Researcher: The target is an MmcQ-like protein from Bacteroidota: MEAEEIRNYCLNKKGVTEGFPFDETTLVFKVGGKMFLLMALEKQPLVFSAKNTADYNEELREQYSQISGAYHMNKTHWNSIICEGLKPEFIKKLIDDSYQLVYESLTKKIKLEINK

The starting antibody Fv, with its heavy (HC) and light (LC) chains each numbered sequentially, is: VH: EVQLVQSGAEVKKPGSSVKVSCKASGYTSTSYSFSWVRQAPGQGLEWMGEIMPLLGTTYYAQKFQGRVTITADESTSTAYMELSSLRSEDTAVYYCARGPAYYPGPLAYWGQGTLVTVSS VL: NFMLTQPHSVSESPGKTVTISCTRSSGSSGKLRVQWYQQRPGSAPTTVIYRNNKRPSGVPDRFSGSIDSSSNSASLTISGLKTEDEADYYCQSYVPHDLQMVFGGGTKLTVL

Co-folded model of the target and the binder:
Amino acid sequence: MEAEEIRNYCLNKKGVTEGFPFDETTLVFKVGGKMFLLMALEKQPLVFSAKNTADYNEELREQYSQISGAYHMNKTHWNSIICEGLKPEFIKKLIDDSYQLVYESLTKKIKLEINK
Amino acid sequence: EVQLVQSGAEVKKPGSSVKVSCKASGYTSTSYSFSWVRQAPGQGLEWMGEIMPLLGTTYYAQKFQGRVTITADESTSTAYMELSSLRSEDTAVYYCARGPAYYPGPLAYWGQGTLVTVSS
Amino acid sequence: NFMLTQPHSVSESPGKTVTISCTRSSGSSGKLRVQWYQQRPGSAPTTVIYRNNKRPSGVPDRFSGSIDSSSNSASLTISGLKTEDEADYYCQSYVPHDLQMVFGGGTKLTVL
């Protein structure tokens, strides 16, 4: 998947915003004000960081050389994913997992605002 | 506490379709999937696919790709499985089940099963 | 493709210990992670072990699970067998990259 495809996939989800809160080259996607995906626009091959459960993150790192603990993030809950060699449907699943986990952590008030 | 209640048994002719419903009651997280698992008489469990209700994303077993459609109505906490082009080999008990949507955890809650009989 | 192989049947006497194996097909990499389900006749399956060796609330501690990486297999062990343990037992795993859930063929446990 290309960076534009990932960006569009994230933006098509409810309540998603994008921005550059840290620097000029790390595109960050948030739901309800909380980060769920970071994409390094200048990295080749393309890399993004996404959230998952601690156990599943550990399993993914062991199965895929493309997947490692995220740089500058809590490695227990955040992985870095190199897109090269991974199926688009698998990449989309990892993005969906991160969105769902962050969405479920939101307050009821924020969830209601997103679903209006 | 959490219960999954499925629609009643059905008798179908070859070539037709069946749509089985599964209604969740009690409190369940929106991060739980709905999975569909079937079991032919005297046979093992066979995963058919799942839906992530929050996002509406579906994943299908390769064997059923093109014949199965899984949908969800989050407002009624109900999932549906439709299997088309029925054959006698599709005679089975069809279970809905729920497990964590975002990691390979257990299918923690199971419906009572729906017998679908395909005969001429 | 990825397959989970179980013995078709096992039997043992009340009070004894039985082990049911679940072997992953060759060519798979990464840690084997399995769930175990019990299915009594006429009933839906229930979880007895998840994430290799964890018991859900309400499952007796005589049920245990283990992994043997050298043989690429998982095991369900039931000690102190009771007649109510007579059931079919299924292992299950997940293929993340293919987005597929896989069940073993099932094992019929008879308690004699």

Modeller: Every structure and effect on binding here is computed rather than measured.

Researcher: HC L54 rests against target Q100 and Y103, HC Y102 against target T53, D97 and L101, and LC K31 forms a salt bridge with target E62. HC L54I/Y102F with LC K31H: good idea or bad idea for binding?

Modeller: Bad idea; predicted binding drops sharply. No reliable pose emerges, so the cause is unclear, though losing the tyrosine hydroxyl or the lysine's charge could contribute.

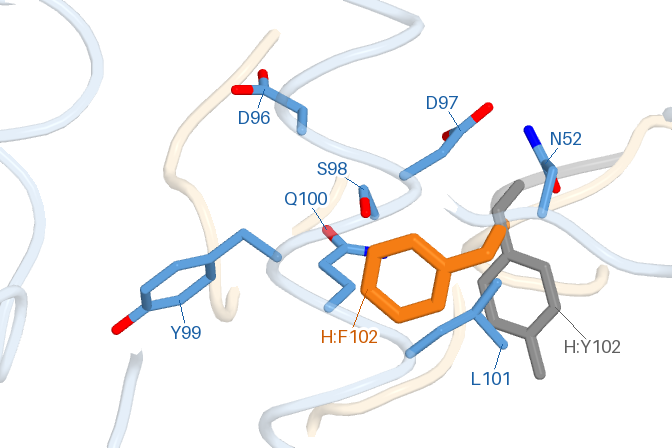
HC Y102F is overlaid on the earlier pose near target D97, Q100 and L101, with the old side chain gray, the new one orange and target residues blue. In every panel, a dashed line is a polar contact in that particular model; some don't hold up in repeat predictions, and the text doesn't count them.

Researcher: HC Y59 lies against target K93. Is HC Y59Q likely to gain or lose affinity?

Modeller: It is predicted to lose a great deal, and cannot be placed with confidence. Glutamine may be a poor substitute for a broad ring against lysine's hydrocarbon stem.

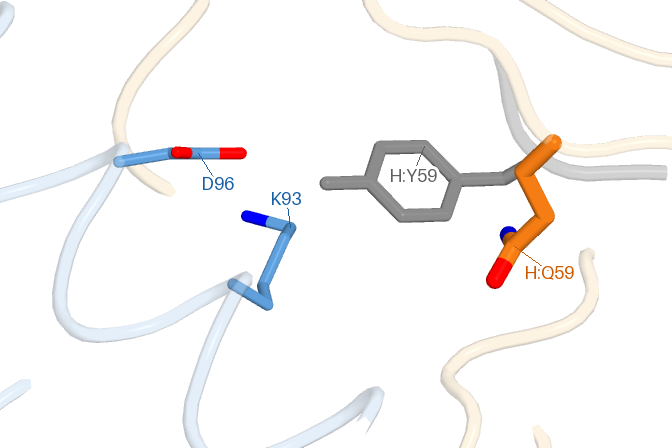
HC Y59Q is shown with target K93 and D96.

Researcher: HC L54 meets target Q100 and Y103, HC P104 meets target Y56, and LC L99 meets target E89 and K93. Would HC L54T/P104R with LC L99D hurt the grip?

Modeller: Yes, modelled binding weakens greatly, and the pose is uncertain. Reduced nonpolar contact or an aspartate beside target E89 might be responsible. The starting design remains the template.

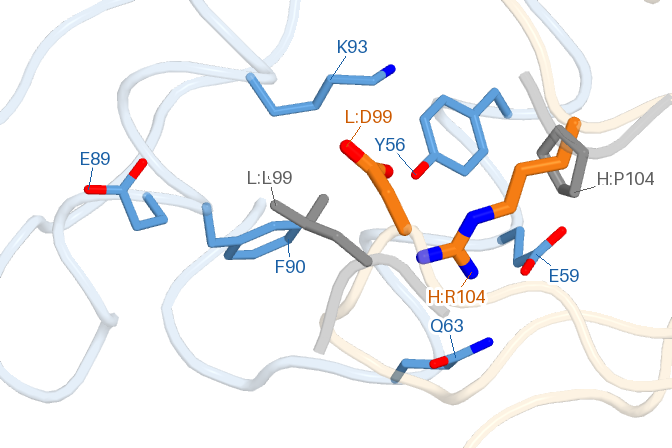
LC L99D and HC P104R are overlaid on the earlier pose near target Y56, E89 and K93.

Researcher: HC M52 leans on target K93. How does HC M52N affect affinity?

Modeller: Predicted affinity increases greatly, and this mutant becomes the template. Asparagine hydrogen-bonds to target Q100, although HC T57 loses its bond to target D96 and LC R51 its packing against target D55. A compact amide probably suits this polar stretch of helix better than methionine.

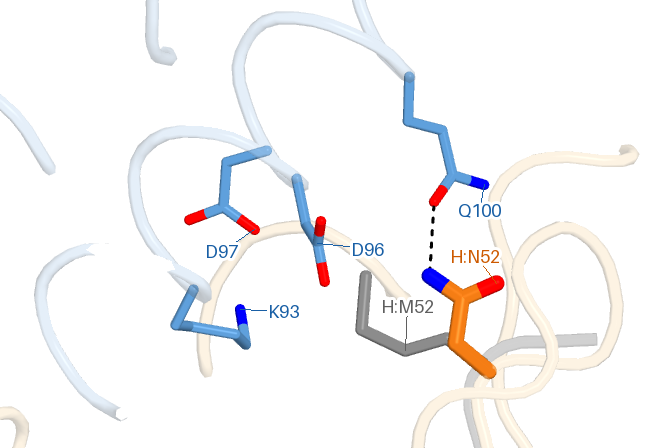
HC M52N is shown with target K93, D96, D97 and Q100.

Researcher: HC L55 sits against target D96 and Y99, HC A101 grazes target K93, D97 and Q100, and HC P104 contacts target Y56. With HC L55S/A101S/P104N, would the complex be more or less stable?

Modeller: Much less stable, by prediction. There is no dependable pose to explain why, but making all these side chains polar may sacrifice useful packing.

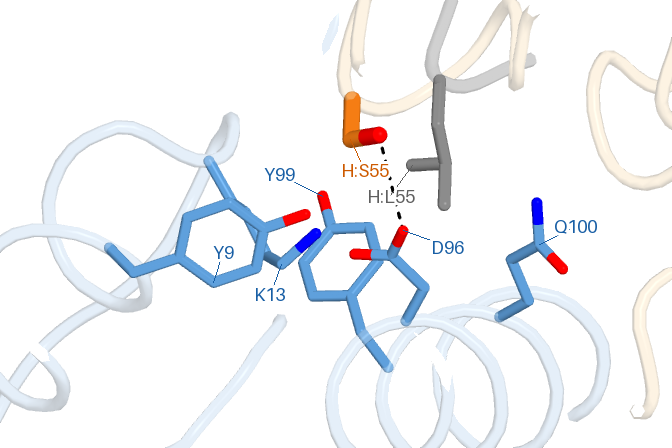
HC L55S is shown with target D96, Y99 and Q100.

Researcher: HC N52 bonds to target Q100, HC Y103 lies against target T53 and Y56, and LC Y94 brushes target Y56 and K93. If we make HC N52S/Y103M with LC Y94Q, do we lose affinity?

Modeller: Yes, predicted affinity falls. Serine hardly reaches target Q100, methionine meets target D55 and Y56, and glutamine finds no lasting contact. Target K93 gains a backbone hydrogen bond with HC Y102 but loses its packing with HC Y59. Losing asparagine's bond may matter, though no change is isolated.

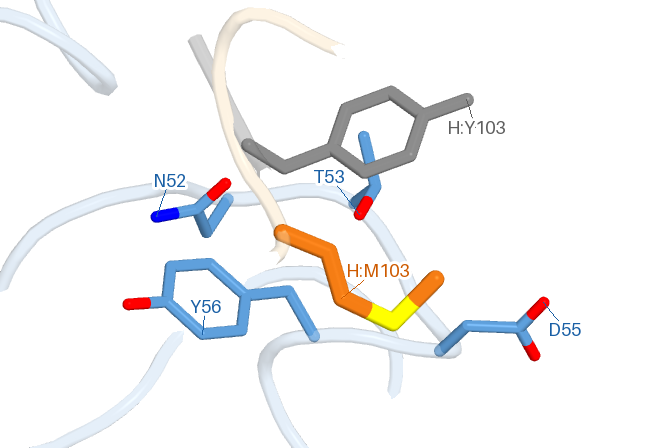
HC Y103M is shown with target T53, D55 and Y56.

Researcher: LC H97 touches target Y64 and shares a backbone hydrogen bond with it. Is LC H97V a good or bad idea?

Modeller: A bad one; computed binding drops. Valine nestles against target Y64 and F90, but the backbone bond disappears. Its branched shape may shift the loop, at a cost the nonpolar contact does not repay.

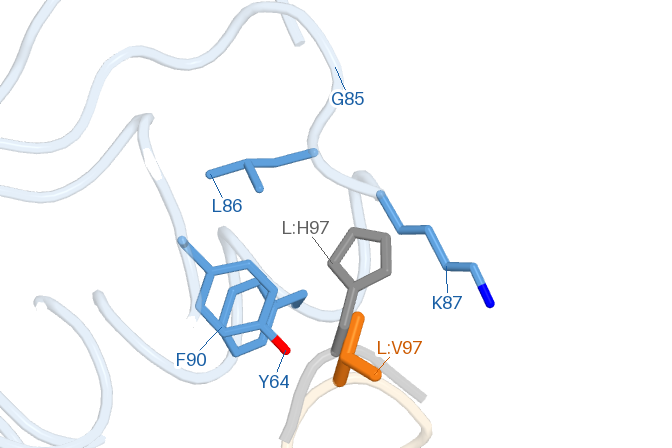
LC H97V is shown with target Y64, K87 and F90.

Researcher: HC L55 contacts target D96 and Y99, while HC A101 skims target K93, D97 and Q100. Is HC L55S/A101S, keeping HC P104, likely to gain or lose affinity?

Modeller: A large loss is predicted, again without a trustworthy pose. This pair therefore does harm even without HC P104N. Removing leucine's packing is a plausible cause, but the serines' effects cannot be separated.

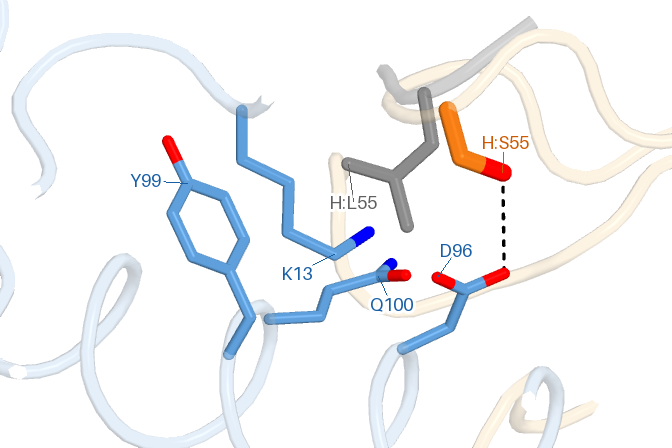
HC L55S is shown with target K13, D96, Y99 and Q100.

Researcher: HC A101 lightly touches target K93, D97 and Q100, HC A108 has no consistent target contact, and LC H97 has its packing and backbone bond with target Y64. Would HC A101H/A108D with LC H97D hurt the grip?

Modeller: No, it is expected to improve it, and this becomes the template. HC H101 packs and hydrogen-bonds with target Q100 and makes a backbone bond with target K93. LC D97 meets target Y64 and F90, while HC D108 still lacks a steady partner. HC T57 regains its bond to target D96, and LC K31 adds a backbone bond with target Q63. However, HC T30 loses its bond to target E104, and HC Y102 its packing against target Q100. No single change can take the credit.

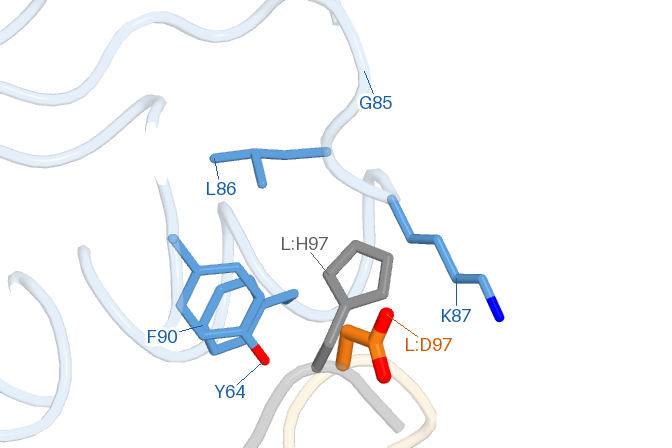
LC H97D is shown with target Y64, K87 and F90.

Researcher: HC N52 hydrogen-bonds to target Q100. What does HC N52W do to affinity?

Modeller: Predicted affinity decreases steeply. Tryptophan leans on target K93, as methionine does. Asparagine's bond is gone, as are those from HC H101 to target K93 and Q100, although HC S31 gains a backbone bond with the latter. The bulk probably disrupts this polar network.

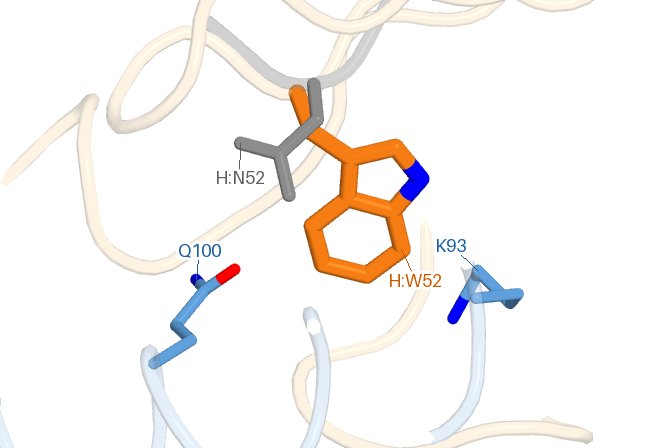
HC N52W is shown with target K93 and Q100.

Researcher: HC T30 has a backbone hydrogen bond with target Q100. Would HC T30S make the complex more or less stable?

Modeller: Less stable, as modelled. Serine keeps that bond and HC Y102 regains packing against target Q100, so the contacts do not explain the decline.

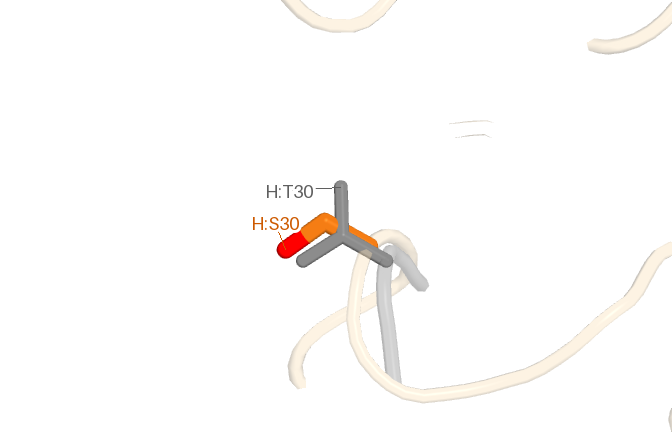
HC T30S is shown with no target residue close enough to draw.

Researcher: HC S31 grazes target Q100 and E104, HC Y59 now only brushes target K93 and D96, and LC P96 skims target Y56, Q63, Y64 and F90. Do we lose affinity with HC S31V/Y59W and LC P96A?

Modeller: Yes, computed affinity falls. Valine settles against target E104 and tryptophan against target K93, while alanine faintly touches target Y56, Y64 and F90. HC Y102 again picks up target Q100. These contacts offer no clear cause; losing proline's rigidity is one possibility.

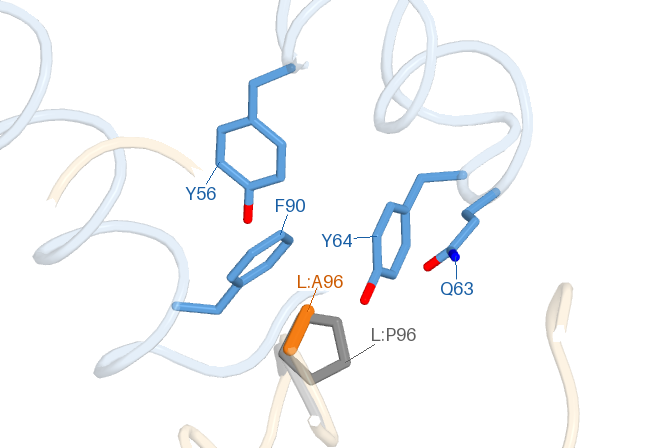
LC P96A is shown with target Y56, Q63, Y64 and F90.

Researcher: HC L55 rests on target D96 and Y99, LC R33 forms salt bridges with target E59 and E62, and LC L99 contacts target E89 and K93. HC L55F with LC R33I/L99I: good idea or bad?

Modeller: Bad; predicted binding drops severely, leaving no credible pose. Isoleucine cannot replace arginine's charge beside those glutamates, which may contribute, as may reshaping either leucine.

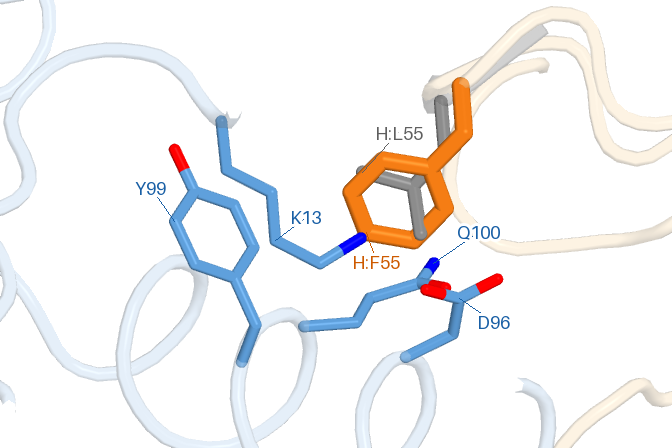
HC L55F is shown with target D96, Y99 and Q100.

Researcher: HC H101 hydrogen-bonds with target Q100 and K93, and HC P104 sits against target Y56. Is HC H101A/P104F likely to gain or lose affinity?

Modeller: It is predicted to gain, and becomes the template. Alanine retains packing against target Q100 without histidine's bonds, and phenylalanine lies against target K93. HC Y102 gains a backbone bond with target K93 and packing with target Q100. LC Y94 bonds to target E59, while LC K31 loses its backbone bond with target Q63. The ring may cover lysine's stem while alanine leaves the loop room to settle, but neither change is tested alone.

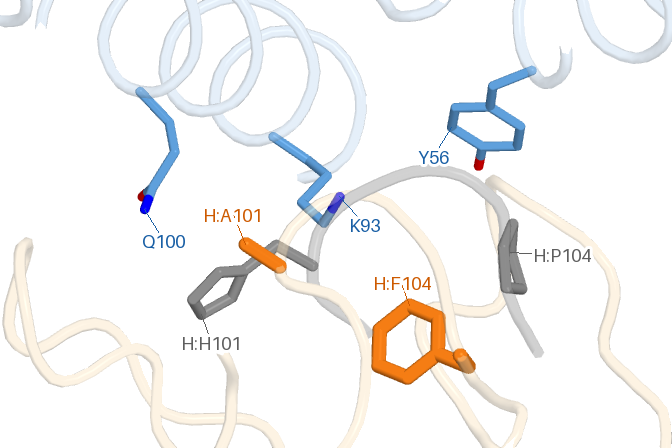
HC H101A/P104F is shown with target Y56, K93 and Q100.

Researcher: Which design ranks highest overall?

Modeller: This last template, carrying HC M52N/P104F/A108D and LC H97D, is predicted to bind far better than the start: VH: EVQLVQSGAEVKKPGSSVKVSCKASGYTSTSYSFSWVRQAPGQGLEWMGEINPLLGTTYYAQKFQGRVTITADESTSTAYMELSSLRSEDTAVYYCARGPAYYFGPLDYWGQGTLVTVSS VL: NFMLTQPHSVSESPGKTVTISCTRSSGSSGKLRVQWYQQRPGSAPTTVIYRNNKRPSGVPDRFSGSIDSSSNSASLTISGLKTEDEADYYCQSYVPDDLQMVFGGGTKLTVL

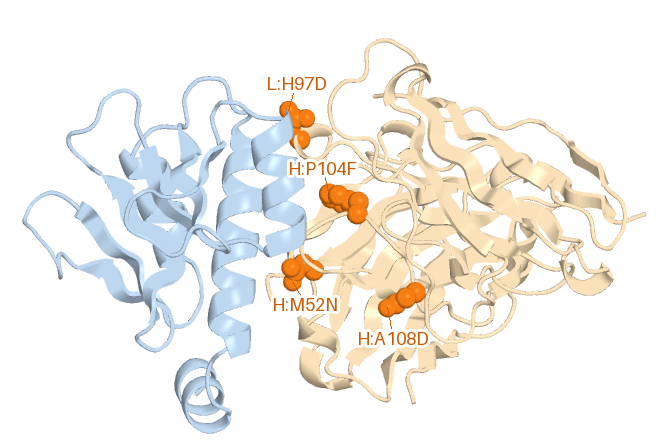
The final complex shows the target in pale blue, the binder in pale orange and side chains differing from the start as orange spheres.

Researcher: What does this target want from a binder?

Modeller: Along the target helix from K93 to E104, the predictions favor hydrogen bonds surrounded by packing. The clearest preference is asparagine at HC 52, reaching target Q100. Around it, they favor threonine at HC 30 and tyrosine at HC 59, each supported by a single change. Leucines at HC 54 and 55 and aromatic rings at HC 102 to 104 supply further packing, though their support comes from combined changes.

On the light chain, the favored design matches charges: LC R33 with target E59, LC R51 with target D55, and LC D97 and D98 with target K87. LC P96 covers the nonpolar patch of target Y56, L60, Y64 and F90, while LC L99 lies along target E89 and K93.

The predictions argue against bulk at HC 52, serine at HC 30, glutamine at HC 59 and valine at LC 97. They also disfavor the combinations that replace the contacting leucines or remove positive charges facing target E59 and E62.